# Working a nanobody across the face of a response regulator

The surface in question is mostly greasy, formed by helix ends, a strand and the loops between them, with charged residues around it. It belongs to a response regulator receiver protein from Methanofollis, a family that typically relays signals through phosphorylation of an aspartate. The binder is a nanobody (VHH).

Target: MGHNVLVVDDDRVTLEMMDLILHRIGYEPLIPQSIPEALEIARKRRPDLILLDVQMAPVDGWGFLDALLEGRAGADIPVMLFTARHLLPEEYARYGRRVVGVLEKPISPLELKEALDGYFSEGSG

Starting binder: QVQLQESGGGLVQPGGSLRLSCAASGRTFRIPAMSWFRQAPGKEREFVAVAFKVLGPTFYADSVQGRFTVSRDDAKNTVYLQMNSLKPEDTAVYYCAITALTDGGRPESYWGQGTQVTVSS

Backbone model:
């Protein structure tokens, strides 16, 4: 049984594509219908990783991350950014030590598999 | 207990180069991010560069873009900062920082003690 991966993105096409790709490459995607649901899933399901788009509306990915960190219950879930937007130095200064990686859109299924397999296999302890 | 040991600082003339190293030791962890910060006298600590373990960009503060290069040797749990074309404005204590995942998978930040870099004629 693969790791649970919560996908937080406001683009329905991306969510549908990530659902299929993550299953195919051996992971268990969690696909929320809204930002509040994403926070609820994070608290209750405790996914092994959150893939977070920064460029979202009306609450962007930094707003989601702030809400997650305030909630305590989800504060220890690793977050990997998955976004098309270039990040500013100030964003890395504020959030970069909390974020465990950055993946740029678009991404092929092979690239995603290599990134996630690398992430999860690195710390076999 | 994770310990960070920085080295490579020193005094250098403008236009010169230095290479900083920071080795992480202690309990075995996953270390998804390794980064550098710096603090000049009388100023707040500022971000310099970050290297992620998985696919993704290395990222630099605008003030060092094109002059500094961050890299990592994961076999040694070591991050490097190659600093070229150094300017007096680069004078600061440089700190290594890592994001490590503990036994419970929680991301935690660890900081080194810092190494002094002085760029002066």
């Amino acid at each position: 049984m693969g790791h649970n991966v919560l996908v937080v993105d406001d683009d329905r096409v991306t969510l549908e594509m990530m659902d299929l790709i993550l299953h195919r490459i051996g992971y268990e995607p969690l696909i929320p219908q809204s930002i509040p649901e994403a926070l609820e899933i994070a608290r209750k399901r405790r996914p092994d990783l959150i893939l977070l788009d920064v460029q979202m509306a009306p609450v962007d990915g930094w707003g989601f991350l702030d809400a997650l960190l305030e909630g305590r219950a989800g504060a220890d879930i690793p977050v990997m950014l998955f976004t098309a937007r270039h990040l500013l130095p100030e964003e890395y200064a504020r959030y970069g030590r909390r974020v465990v990686g950055v993946l740029e859109k678009p991404i092929s299924p092979l690239e995603l598999k290599e990134a996630l397999d690398g992430y999860f296999s690195e710390g076999s302890g | 207990q994770v310990q960070l040991q920085e080295s490579g600082g020193g005094l250098v003339q403008p236009g010169g180069s230095l290479r900083l190293s920071c080795a992480a030791s202690g309990r075995t962890f996953r270390i998804p991010a390794m980064s550098w910060f710096r603090q000049a006298p009388g100023k707040e600590r500022e971000f310099v560069a970050v290297a992620f373990k998985v696919l993704g960009p290395t990222f630099y503060a605008d003030s060092v873009q094109g002059r500094f290069t961050v890299s990592r040797d994961d076999a040694k749990n070591t991050v490097y900062l190659q600093m070229n074309s150094l300017k007096p404005e680069d004078t600061a204590v440089y700190y290594c920082a890592i994001t490590a995942l503990t036994d419970g998978g929680r991301p935690e930040s660890y900081w080194g003690q810092g190494t002094q870099v002085t760029v002066s004629s």

Residues are numbered sequentially along each chain. On the target, helix residues Y92 and Y119, strand residues V102 and L103, and loop residues D76, R97 and V100 all meet the starting binder. CDR1 lies towards Y119 and E122, CDR2 covers Y92 and V102, and CDR3 reaches R97 and D76.

All structures and binding outcomes here are a prediction model's output; no assay has tested them. Each step mutates the parent sequence, meaning the best design so far.

## Step 1. P107A

P107, in CDR3, rests against target D76. What happens when this proline becomes alanine?

Result: P107A is predicted to boost binding, so A107 joins the parent sequence. The backbone of A107 now hydrogen-bonds with the backbone of D76. Proline lacks the backbone N–H that alanine has, which probably explains the new bond. Nearby, L55 gains a backbone bond with V102, and L101 reaches P78.

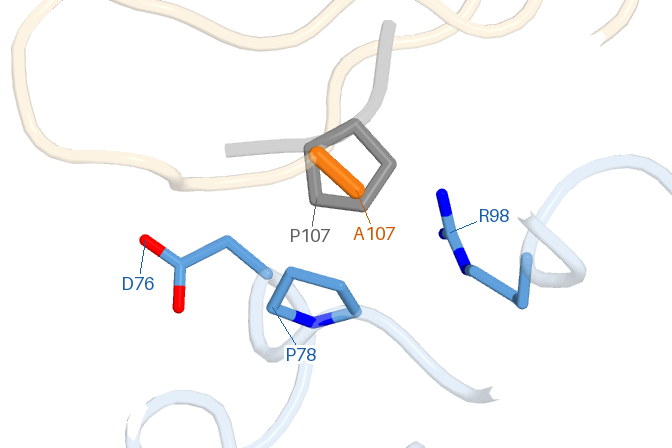
Close-up of P107A, with the old side chain gray, the new one orange and target residues D76, P78 and R98 blue. These views use one predicted model apiece and draw its polar contacts as dashes; the discussion ignores those that don't recur across predictions.

## Step 2. V54A/A107W

V54, in CDR2, has no lasting contact with the target. A107 holds its backbone bond with D76. How does the interface respond to a smaller residue at 54 and a much larger one at 107?

Result: The pair is predicted to diminish binding greatly, and the parent sequence stays as it was. The model no longer places the binder reliably, so there are no new contacts to read. Tryptophan's bulk may not fit where alanine sits close to D76, but the two mutations were not separated.

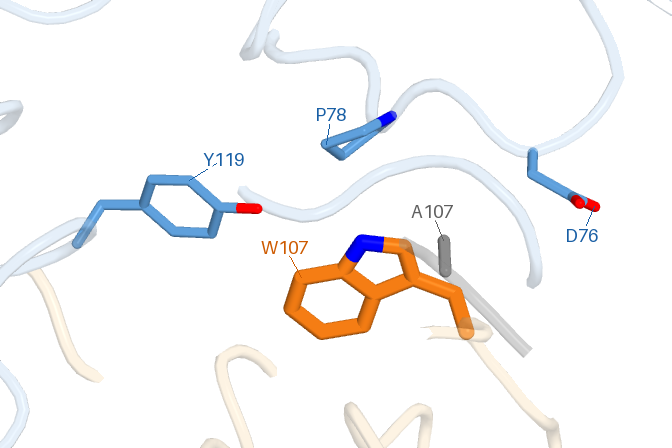
Close-up of A107W near target residues D76, P78 and Y119.

## Step 3. P57I/F59L/R106K

In CDR2, P57 only grazes V102, while F59 lies against L87. In CDR3, the side chain of R106 hydrogen-bonds to the backbone of P47 and contacts D76, though it also sits near the like-charged R46. Can all three be exchanged for residues of broadly similar character?

Result: Predicted binding is about the same, and the mutations are not kept. I57 still grazes V102, and L59 touches L87, P89 and Y92. K106 loses the bond to P47 but forms a salt bridge with D76, still near R46. Keeping a positive charge beside acidic D76 may help offset the lost bond.

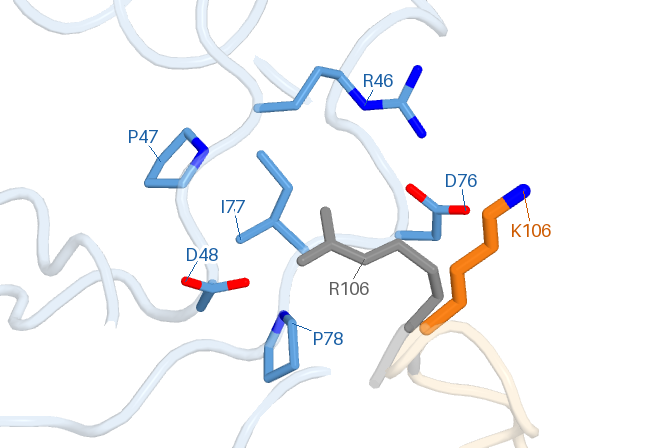
Close-up of R106K with target residues R46, P47, D48, D76, I77 and P78.

## Step 4. R30G/L55G/A107P

R30, in CDR1, uses its side chain to bond to the backbone of Y119 and also covers E122 and G123. L55, in CDR2, contacts M80, L103 and A115, and its backbone pairs with V102. A107 pairs with D76. What if two side chains are removed and proline returns at 107?

Result: A large loss: the triple mutant is predicted to diminish binding severely, and none of it is carried forward. The binder has no dependable placement in the model. Glycine has no side chain with which to replace the R30 bond, a likely contributor, although the share of each mutation is unknown.

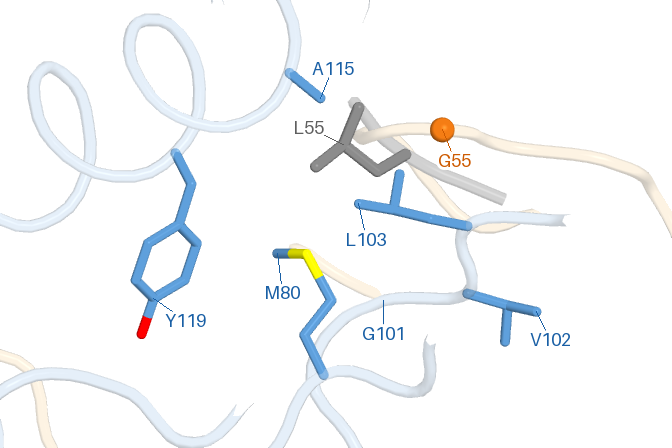
Close-up of L55G with target residues M80, G101, V102, L103, A115 and Y119.

## Step 5. L55G/G56S/T99V

L55 makes the contacts just described. Its neighbor G56 only skims V102. In CDR3, the T99 side chain hydrogen-bonds to the backbone of R97. What does changing all three do?

Result: The set is predicted to boost binding, and all three mutations enter the parent sequence. G55 keeps only slight contact with V102 and L103, but the backbone of S56 now pairs with V102. V99 gives up the hydrogen bond and lies against R97. V54 also reaches Y119, and A61 reaches P89. Passing the V102 pairing from 55 to 56 may compensate for the lost leucine contacts; which mutation helps most is not known.

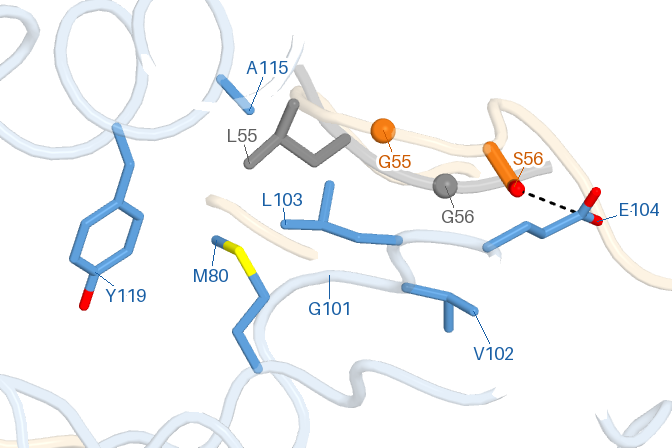
Close-up of L55G and G56S with target residues M80, G101, V102, L103, E104, A115 and Y119.

## Step 6. R30L/P32L/S35I

All three positions are in CDR1. The R30 side chain bonds to the backbone of F120 and covers E122 and G123, P32 touches V100 and Y119, and S35 comes only marginally near Y92. Does a greasier CDR1 suit this surface?

Result: Binding is predicted to diminish greatly, so the parent sequence is unchanged. The model finds no trustworthy pose. Leucine cannot make the hydrogen bond that R30 makes, which may be part of the problem; the mutations were tested only together.

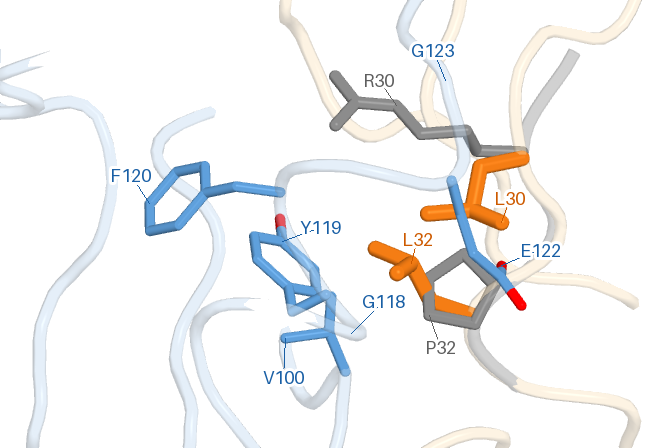
Close-up of R30L and P32L, the variant laid onto the earlier design's pose, with target residues V100, G118, Y119, F120, E122 and G123.

## Step 7. R30Y/V54M/R106N

R30 holds the backbone of F120 and covers E122 and G123. V54 now lies against G118 and Y119. R106 bonds to the backbone of P47 and touches D76, with R46 close by. What follows from replacing all three?

Result: This triple mutant, too, is predicted to diminish binding by a large margin, and it is dropped. Y30 still covers E122 and G123 but makes no hydrogen bond. M54 loses its lasting contacts, and N106 bonds to D76 but not P47. The S56 backbone pairing with V102 also disappears. These combined losses plausibly explain the drop, without singling out one mutation.

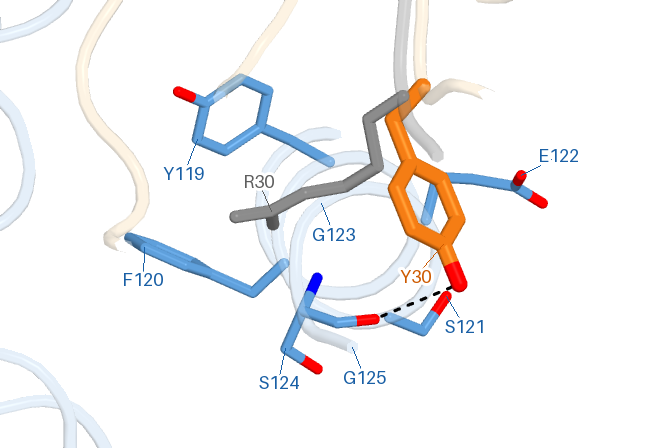
Close-up of R30Y with target residues Y119, F120, S121, E122, G123, S124 and G125.

## Step 8. G104R

G104 is in CDR3 and makes no lasting contact with the target. Does a long, charged side chain matter there?

Result: G104R is predicted to diminish binding, and glycine stays. R104 makes no lasting contact either, so the contacts do not explain the loss. One possibility is that arginine restricts a loop that glycine leaves flexible.

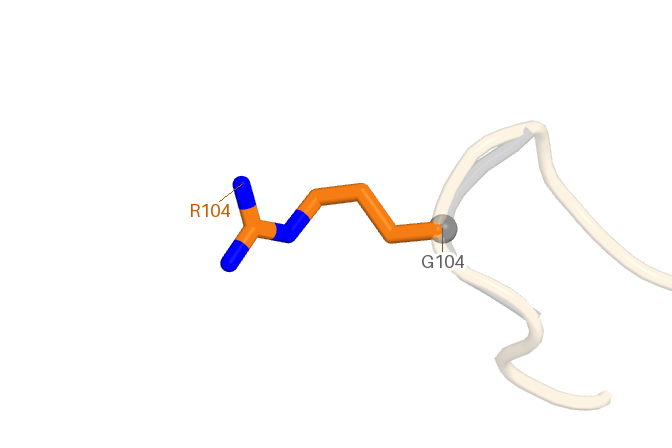
Close-up of G104R, where no target residue is close enough to be drawn.

## Step 9. R30Q/R106Y

R30 bonds to the backbone of F120 and covers E122 and G123. R106 bonds to the backbone of P47 and touches D76, near R46. Can uncharged residues do these jobs?

Result: Binding is predicted to hold roughly level, neither boosted nor diminished, and the parent sequence is retained. The Q30 side chain bonds to the backbone of Y119 but gives up the contacts with E122 and G123. Y106 hydrogen-bonds to R46 and touches both R46 and D76. Both newcomers can still hydrogen-bond, which may be why the exchange is tolerated.

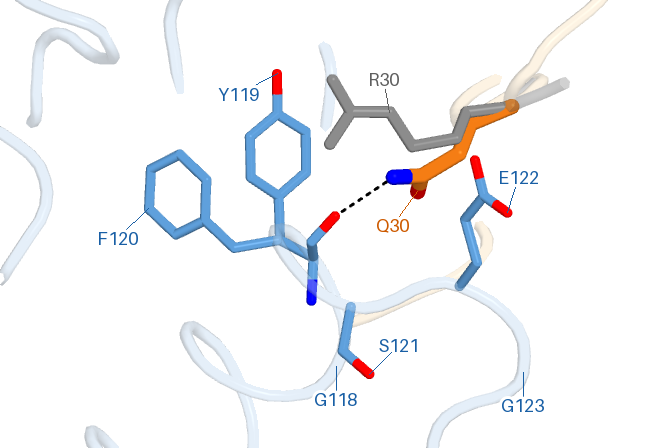
Close-up of R30Q with target residues G118, Y119, F120, S121, E122 and G123.

## Step 10. F29G/F52W

F29, in CDR1, just brushes E122. F52, in CDR2, lies across Y92, V99, V100, G101 and V102. What happens if one aromatic ring is removed and the other enlarged?

Result: The pair is predicted to boost binding, and both mutations are carried forward. G29 has no lasting contact. W52 covers L87, Y92, V99, G101 and V102, while A61 loses P89. Tryptophan's larger aromatic surface probably suits this greasy patch, though F29G was not tested separately.

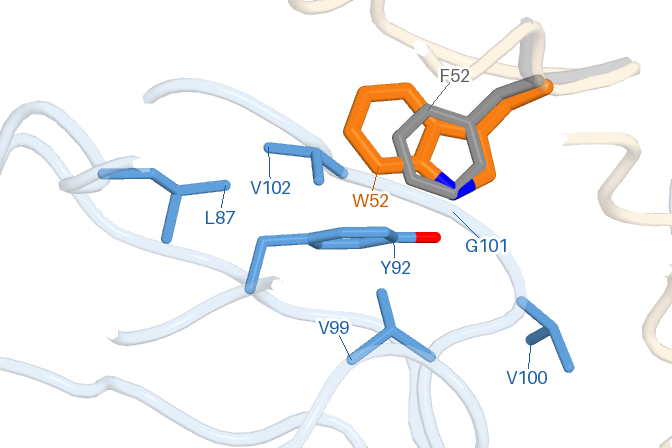
Close-up of F52W with target residues L87, Y92, V99, V100, G101 and V102.

## Step 11. V50L/A107S

V50, in CDR2, rests on Y92. A107 pairs its backbone with D76 and touches P78. How much do these small changes matter?

Result: Greatly, according to the model: binding is predicted to diminish sharply, and the parent sequence stands. No pose is reliable enough to interpret. Leucine is larger than valine and may crowd the space at Y92, but A107S could equally be responsible.

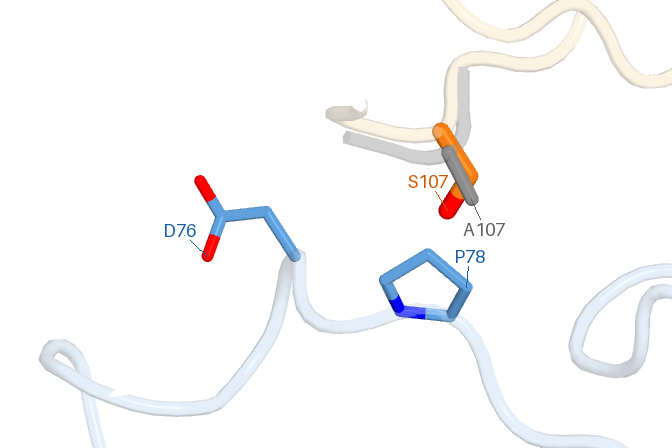
Close-up of A107S with target residues D76 and P78.

## Step 12. P32N/V50I

P32 touches V100 and Y119, and V50 rests on Y92. What do asparagine and isoleucine do in their places?

Result: The model predicts a large drop in binding, and neither mutation is kept. The placement of the binder becomes uncertain. Isoleucine is also bulkier than valine, so crowding at 50 is one reading; P32N may contribute as well.

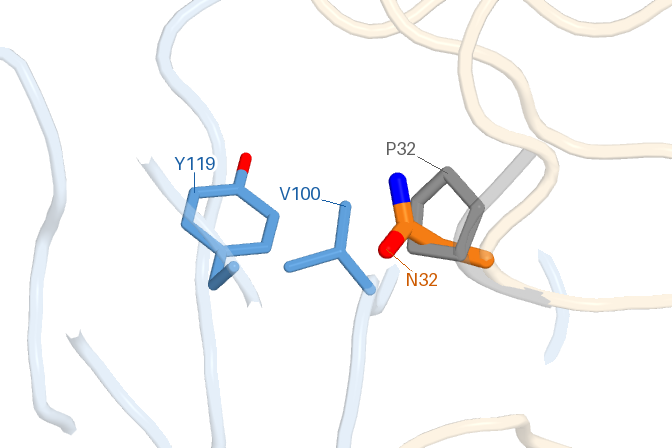
Close-up of P32N with target residues V100 and Y119.

## Step 13. R30H/L101Y

The R30 side chain bonds to the backbones of Y119 and F120 and lies against F120. L101, in CDR3, touches P78 and Y119. Can histidine and tyrosine stand in?

Result: They are predicted to diminish binding greatly, so R30 and L101 remain. The model cannot settle on a pose. Tyrosine brings a polar hydroxyl to a spot where leucine is purely greasy, a possible cause that the pairing with R30H leaves unproven.

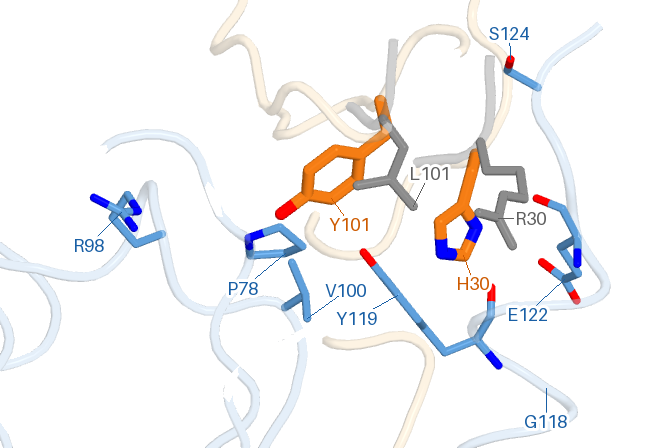
Close-up of R30H and L101Y with target residues P78, R98, V100, G118, Y119, E122 and S124.

## Step 14. F59V/L101Q/A107G

F59 covers L87, L88, P89 and Y92. L101 touches P78 and Y119, and A107 pairs with D76 while touching P78. What if all three are replaced, two of them by smaller residues?

Result: Predicted binding falls far below that of the parent sequence, which is unchanged. Again, no pose can be trusted. Valine offers less surface than phenylalanine to cover the greasy residues around L87, but the other two mutations may matter as much.

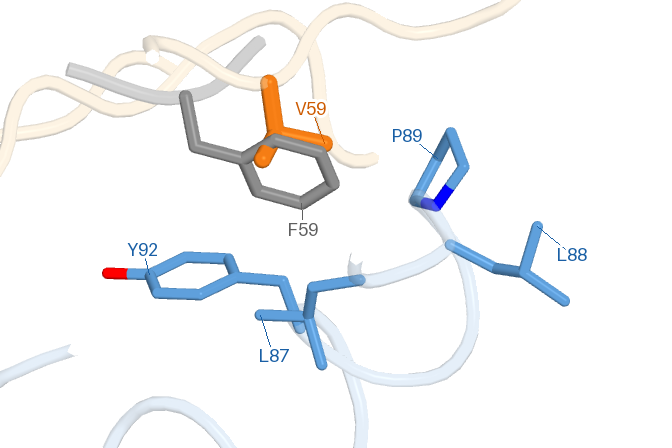
Close-up of F59V with target residues L87, L88, P89 and Y92.

## Step 15. S56I/V99L/R106W

S56 bonds to the backbone of V102 through both its own backbone and its side chain. V99 lies against R97. R106 bonds to the backbone of P47 and touches D76, near R46. Do larger, greasier residues improve on them?

Result: No; the trio is predicted to diminish binding greatly and is set aside. The modelled binding pose is lost. Isoleucine cannot make the side-chain hydrogen bond that S56 makes, a plausible factor among three untested individually.

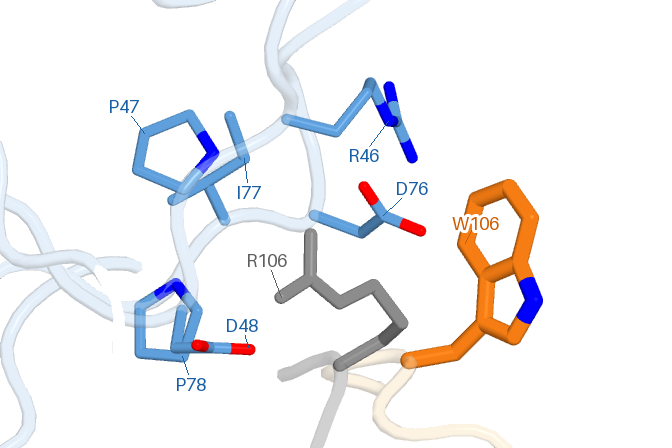
Close-up of R106W, the variant laid onto the earlier design's pose, with target residues R46, P47, D48, D76, I77 and P78.

## Step 16. A33W/L101S

A33, in CDR1, comes only slightly into contact with Y92 and V99. L101 touches P78 and Y119. What does a large ring at 33 do alongside a small polar residue at 101?

Result: Binding is predicted to diminish by a large amount, and the parent sequence is kept. The model offers no firm placement. Tryptophan is far larger than alanine and may not fit at 33, though L101S could also be to blame.

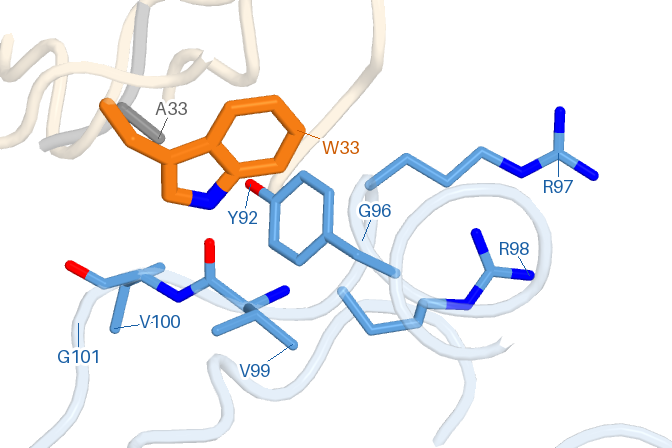
Close-up of A33W, the variant laid onto the earlier design's pose, with target residues Y92, G96, R97, R98, V99, V100 and G101.

## Step 17. V99I/S109Y

Both positions are in CDR3. V99 lies against R97, and the S109 side chain hydrogen-bonds to the backbone of R97. What if both side chains grow?

Result: The pair is predicted to boost binding and joins the parent sequence. I99 touches R97, R98 and V100. Y109 lies against R97 without the old hydrogen bond. The W52 side chain now bonds to the backbone of V99, while L101 loses P78. The larger side chains probably cover more of the target around R97, but their separate effects are unknown.

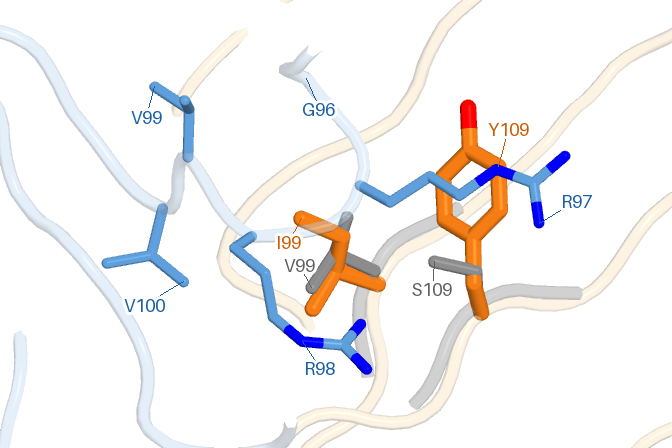
Close-up of V99I and S109Y with target residues G96, R97, R98, V99 and V100.

## Step 18. S35N

S35, in CDR1, has no lasting contact with the target. Does a longer polar side chain find a partner?

Result: It does, yet S35N is predicted to leave binding about unchanged, so serine stays. N35 hydrogen-bonds to Y92. The contacts alone do not show why this bond brings no gain.

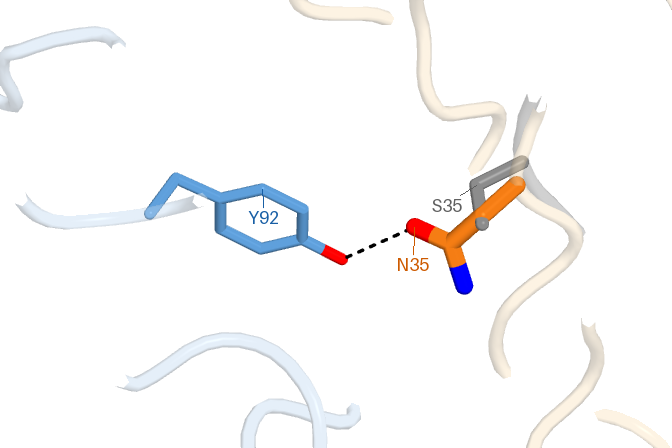
Close-up of S35N with target residue Y92.

## The design that results

The best design is the parent sequence from step 17. Its binding is predicted to be far stronger than the starting binder's, in a pose the model holds with confidence. It differs by F29G, F52W, L55G, G56S, T99I, P107A and S109Y.

Final binder: QVQLQESGGGLVQPGGSLRLSCAASGRTGRIPAMSWFRQAPGKEREFVAVAWKVGSPTFYADSVQGRFTVSRDDAKNTVYLQMNSLKPEDTAVYYCAIIALTDGGRAEYYWGQGTQVTVSS

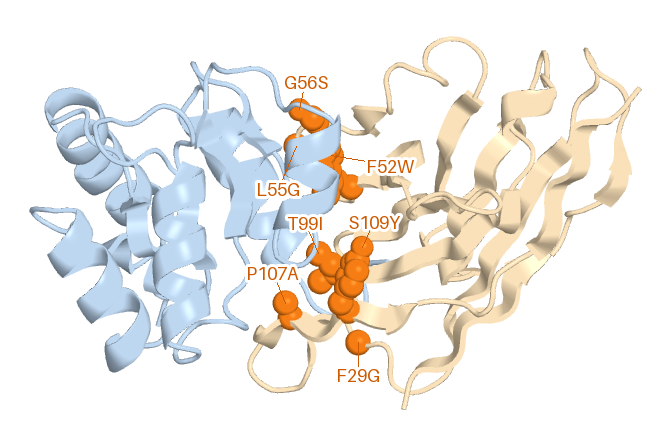
The whole final complex, target pale blue and binder pale orange, with side chains that differ from the start as orange spheres.

## What this target wants from a binder

The predictions favor a broad aromatic residue at 52, over Y92 and the V99–V102 stretch, where W came in with a gain. Beside it, they favor V at 50; L and I appeared only in failing pairs. Position 59 accepts F or L over L87 and Y92, while V failed in a group.

Backbone pairing matters at two places. S56 pairs with V102, and A107 pairs with D76. At 107, A beats P in a direct comparison; W, S and G all failed, but always in company.

At 30, the predictions favor a side chain that hydrogen-bonds to the backbone near Y119 and F120. R does this and Q appears tolerable, whereas G, L, Y and H appeared only in failing groups. At 106, R, K and Y all seem workable beside D76, while N and W came in groups that failed.

Around R97, I99 and Y109 arrived together with a gain. L101 is best left greasy, since Y, Q and S each belonged to a failing combination. P32 and A33 are also safer unchanged, with the same doubt.

Avoid arginine at 104, the clearest warning because it was tested alone. Above all, be wary of adding bulk at 33, 50 or 107, and do not count on an extra hydrogen bond, such as that of N35, to improve predicted binding by itself.